Engineer: The target is an Arabidopsis TFIIS N-terminal domain-containing protein.

Target sequence: MQKQEFLELFKAAQRAAKYASDENSPEVSRCIQFVKRLKEAPASLDCDVVVNTNSIGNGIRFLRDHKNPLIRSEAELLSDLWLKYLYATGRKQKSTDSV

Starting minibinder: SRMEQLEEQERFAIRKLRYIIRVLRRVIRAMRRVRARGGGTRAERRALRRAYDKWSGLVVLYTILIEITRRKMRRLAA

Analyst: Structures and outcomes alike are computed predictions, with no lab measurement behind them.

Engineer: Does the binder lose affinity with R15E and L58I?

Analyst: Yes, predicted affinity is lost, so the starting design remains our reference. There, binder R15 rests on target T96, and binder L58 on target V51. The variant has no reliable placement, leaving the cause open.

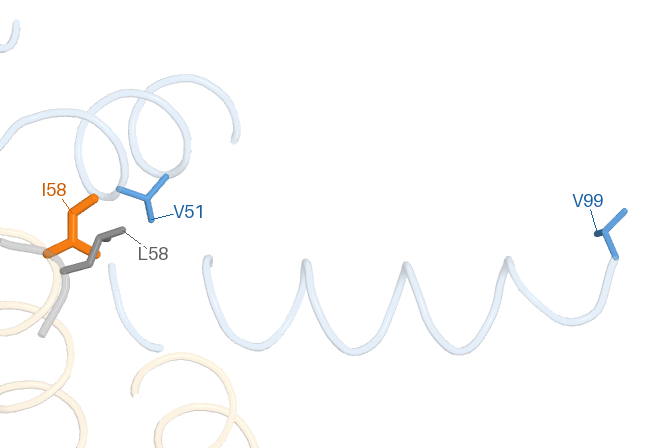
L58I near target V51 and V99, with the old side chain gray, the new one orange and target residues blue. The close-ups each come from a single predicted structure, whose polar contacts are dashed; only those that persist from model to model count as bonds in the text.

Engineer: Would swapping the reference for the E8Q, R75Q variant improve our hit?

Analyst: No, it's predicted to be a lateral change. Binder Q8 keeps the hydrogen bond to target Y87, while R75Q removes a salt bridge to target E76, which seems dispensable here.

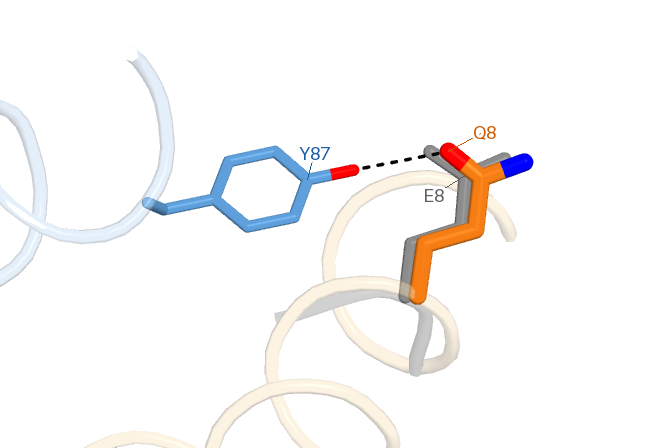
E8Q beside target Y87.

Engineer: Judge L61W with I68S: does binding drop?

Analyst: No, predicted binding climbs sharply, making this the reference. Binder L61 touched target V50, whereas tryptophan spans target V51, G57, I60, W82 and L83. Binder I68 lay against target R64 and S79; serine only grazes the surface. Filling a largely hydrophobic patch plausibly helps, but neither mutation is tested alone.

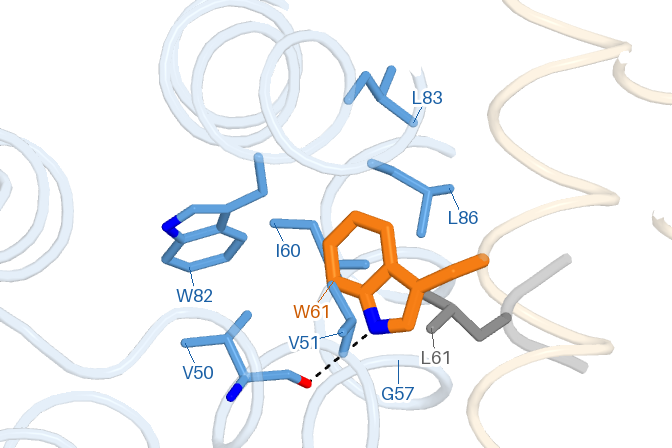
L61W among target V50, V51, G57, I60, W82 and L83.

Engineer: Do L58K, L65V and S68D cost affinity?

Analyst: Yes, the predicted loss is large, with no dependable bound structure. In the reference, binder L65 meets target L83 and L86, which valine may struggle to reach. The mutations could also put lysine beside the target's nonpolar V51 and aspartate beside its negative D80.

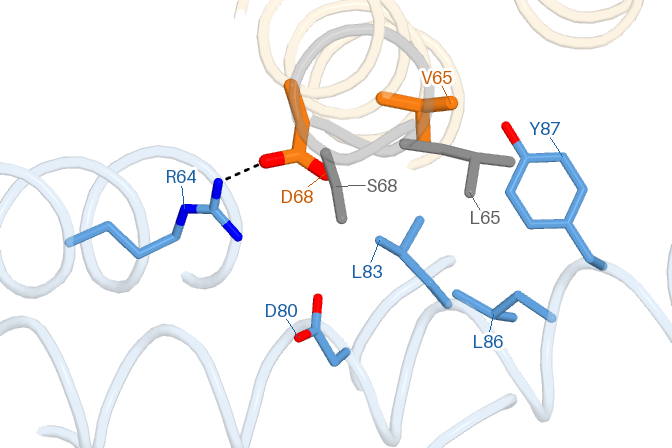
S68D and L65V near target R64, D80, L83 and L86.

Engineer: Would E8A improve on the reference?

Analyst: No, predicted binding is about level. Glutamate and alanine both merely brush target Y87, so there seems little to lose.

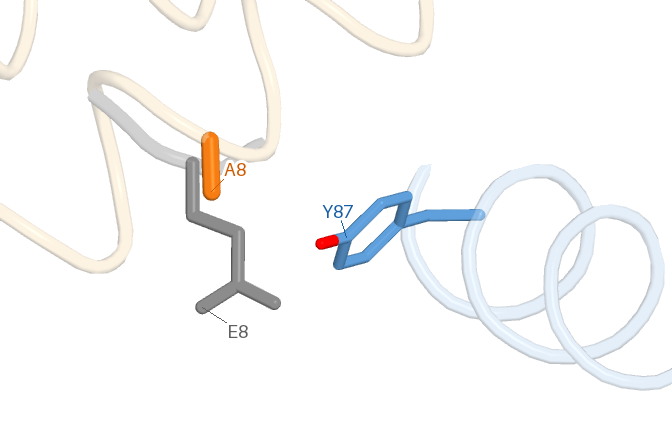
E8A beside target Y87.

Engineer: Judge Q9L with R75Q: does binding drop?

Analyst: Yes, it drops in the prediction. Binder position 9 still touches target Y87, but the salt bridge to target E76 disappears. R75Q was tolerated earlier, which casts suspicion on Q9L, though the background differs.

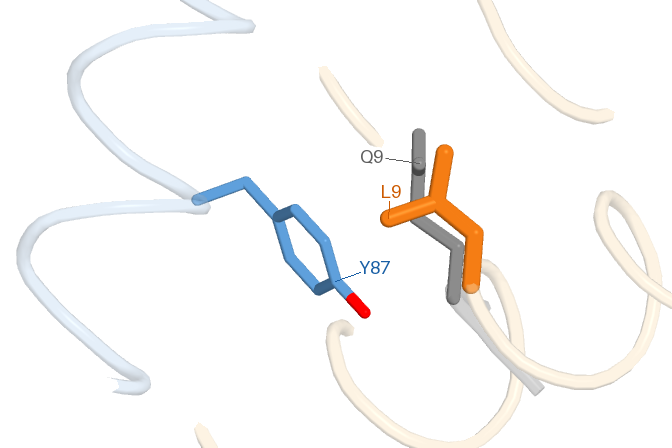
Q9L beside target Y87.

Engineer: Does the F12H, Y62F variant lose affinity?

Analyst: Yes, predicted affinity falls steeply. Binder F12 covered target Y87, G90 and R91; the smaller, more polar histidine keeps only Y87. Y62F also loosens contact with target L86, so either mutation could be responsible.

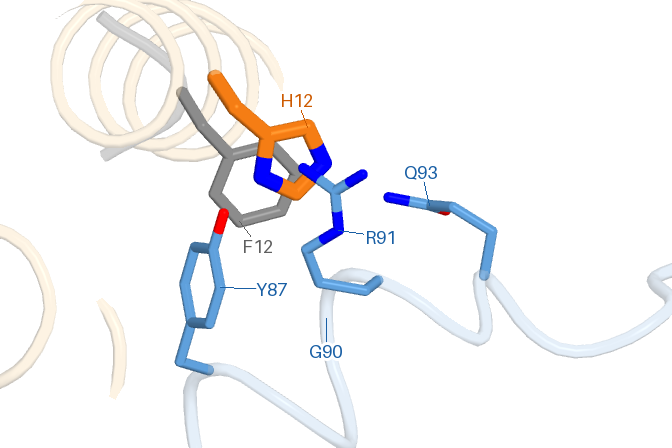
F12H near target Y87, G90 and R91.

Engineer: Would switching to I64V improve our hit?

Analyst: No, it's a sideways move in the prediction. Valine keeps isoleucine's contacts with target R64 and L83 and adds target R61, suggesting that a smaller branched side chain suffices.

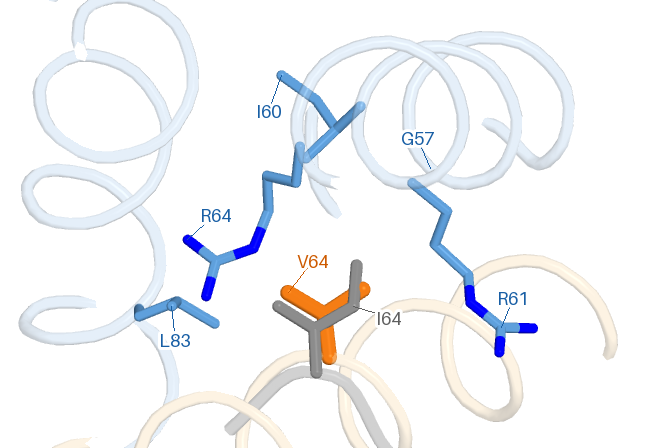
I64V near target R61, R64 and L83.

Engineer: Judge E8D with Q9F: does binding drop?

Analyst: Yes, modelled binding drops heavily. The shorter binder D8 loses glutamate's glancing contact with target Y87. Binder F9 touches that tyrosine as glutamine did, but binder F12 no longer does. That disturbance may explain the loss.

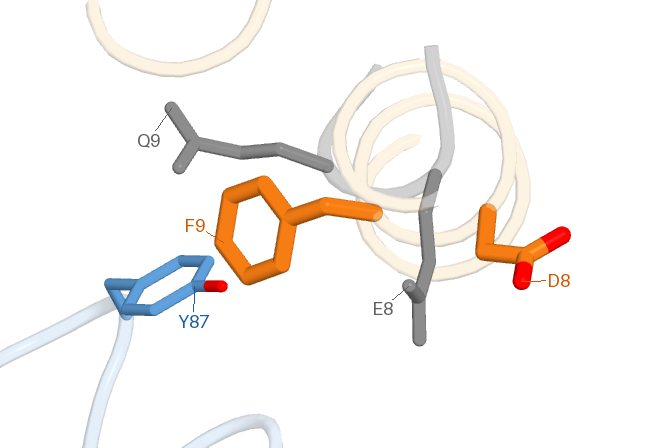
Q9F and E8D beside target Y87.

Engineer: Does combining E8D, F12N and Y19R lose affinity?

Analyst: Yes, a large loss is predicted. Binder N12 keeps none of phenylalanine's contacts with target Y87, G90 and R91, and binder D8 loses its light touch on Y87. Binder position 19 has no stable contact before or after. Losing the ring at 12 is the likeliest cause, though it isn't isolated.

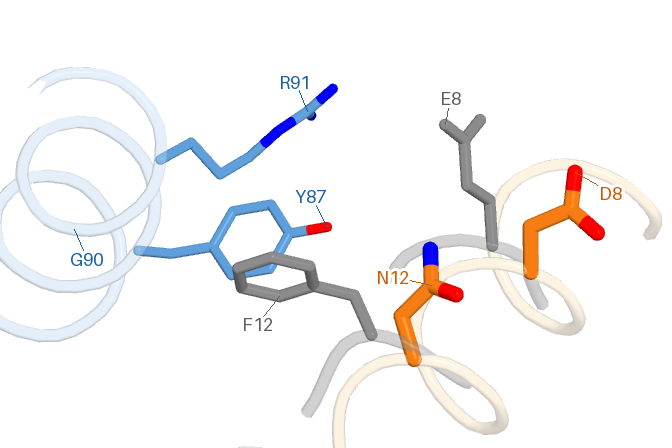
F12N and E8D near target Y87, G90 and R91.

Engineer: Would adopting Q9Y, L58F and L65F improve our hit?

Analyst: Yes, it's a predicted improvement and becomes the reference. Binder Y9 stays on target Y87, and binder F58 settles against target V51, which leucine only skimmed. Binder F65 keeps target L83 and trades L86 for Y87. Binder K16 also gains a hydrogen bond to the backbone of target G90. The rings may cover nonpolar surface better, but their contributions can't be separated.

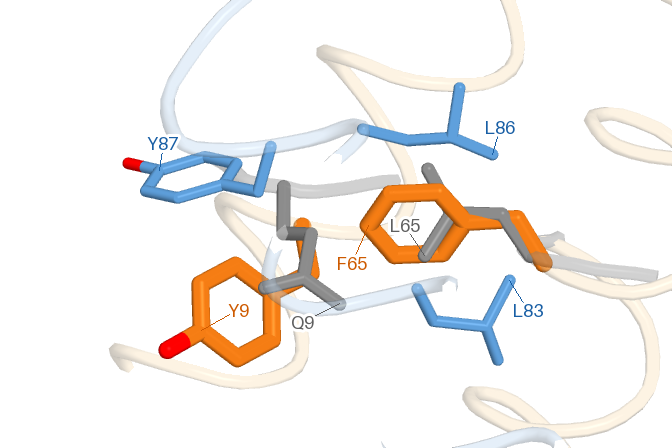
L65F and Q9Y near target L83, L86 and Y87.

Engineer: Judge F12L, K54M and K72R together: does binding drop?

Analyst: Yes, predicted binding plunges, and the variant can't be placed reliably. In the reference, binder F12 covers target Y87, G90 and R91, binder K54 grazes target N52, and binder K72 pairs with target D80. Since arginine preserves the charge, the missing ring is my tentative suspect.

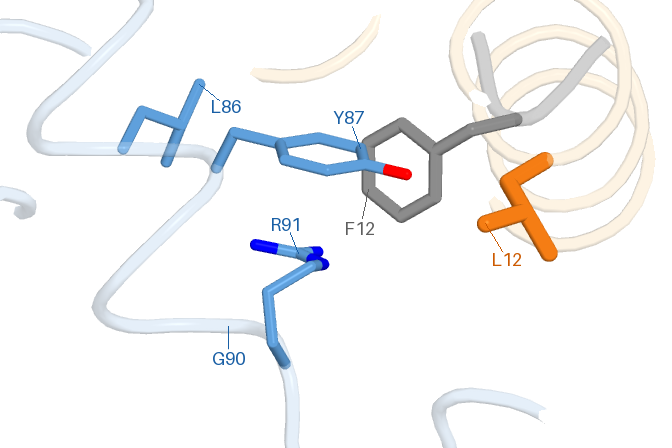
F12L near target L86, Y87, G90 and R91.

Engineer: Does the K16H, V60Y variant lose affinity?

Analyst: Yes, predicted affinity is far lower. Binder H16 exchanges the hydrogen bond to target G90 for one to target Q93. Binder Y60 stays on target G57 and adds hydrogen bonds to target N58. However, binder W61 and I64 both leave target L83, so the new polar contacts may not repay the lost hydrophobic packing.

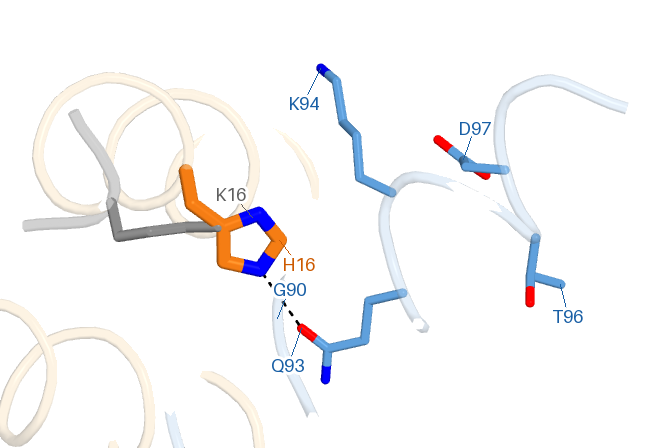
K16H near target G90, Q93 and K94.

Engineer: Would F12W with K16Y improve on the reference?

Analyst: No, it's a major predicted setback, with no trustworthy bound arrangement. Tryptophan may be too bulky for phenylalanine's place against target Y87, G90 and R91, and tyrosine may not reproduce lysine's hydrogen bond to target G90.

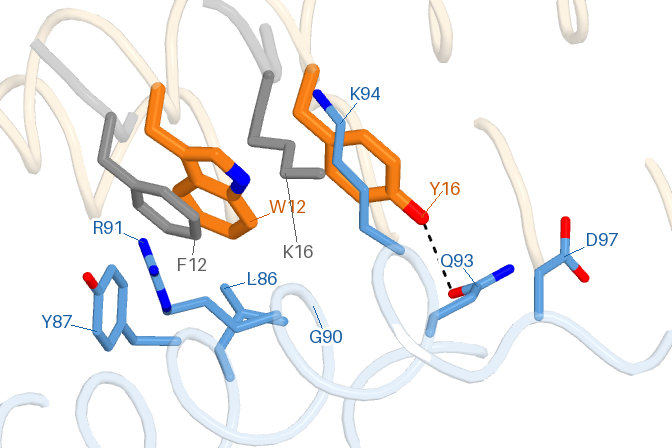
F12W and K16Y near target Y87, G90 and R91.

Engineer: Judge R15G, K54T and I64V: does binding drop?

Analyst: Yes, computed binding drops sharply. Binder V64 keeps target R61 but loses R64 and L83, while K54T shifts a faint contact from target N52 to V51. Binder position 15 has no stable contact either way, yet neighbouring K16 leaves target G90. I64V alone was tolerated on an earlier reference, so glycine may be unsettling the binder's first helix.

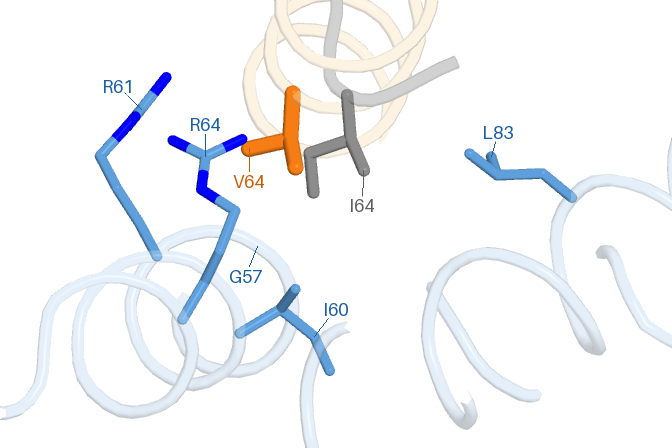
I64V near target R61, R64 and L83.

Engineer: Does W61L lose affinity?

Analyst: No, it gains predicted affinity and becomes the reference. Leucine keeps target G57 and W82, giving up tryptophan's contacts with target V50, I60, L83 and L86. Binder Y9 gains target L83 and K84, and binder F65 now lies against target S79, W82, L83 and L86. Tryptophan arrived when binder position 65 was leucine; with phenylalanine there, two large rings may crowd one patch.

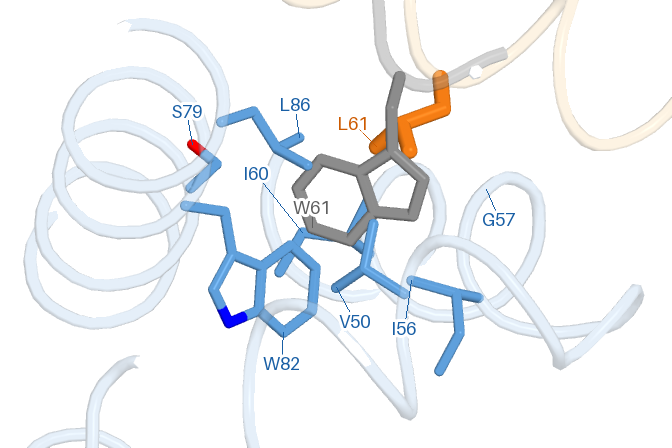
W61L among target V50, G57, I60, W82 and L86.

Engineer: Which design is best overall?

Analyst: This last reference, carrying Q9Y, L58F, L65F and I68S. It is predicted to bind far better than the start, with a confidently modelled interface.

Final sequence: SRMEQLEEYERFAIRKLRYIIRVLRRVIRAMRRVRARGGGTRAERRALRRAYDKWSGFVVLYTIFIESTRRKMRRLAA

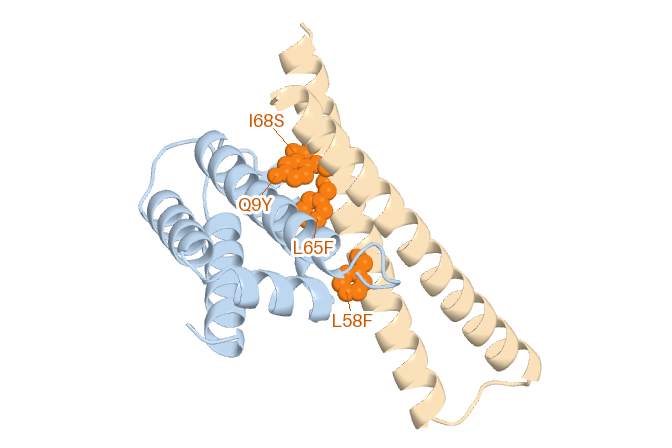
The final complex, with the target pale blue, the binder pale orange and side chains that differ from the start as orange spheres.

Engineer: What does this target want from a binder?

Analyst: The predictions favor aromatic and hydrophobic cover for the target helix bearing W82, L83, L86 and Y87, supplied by binder Y9, F12, L61 and F65, with binder F58 on target V51. Size seems to depend on the neighbours: with those rings present, leucine beats tryptophan at binder position 61.

Around that core, they favor a branched hydrophobic side chain at binder position 64, and accommodate a small serine at 68, hydrogen-bonded to target R64. Binder K72 supplies a positive charge for target E76 and D80, while binder position 8 tolerates glutamine or alanine.

They argue against replacing binder F12 or K16, adding charge at binder positions 58 and 68, or putting glycine in the first helix, although each warning comes from trials with several mutations.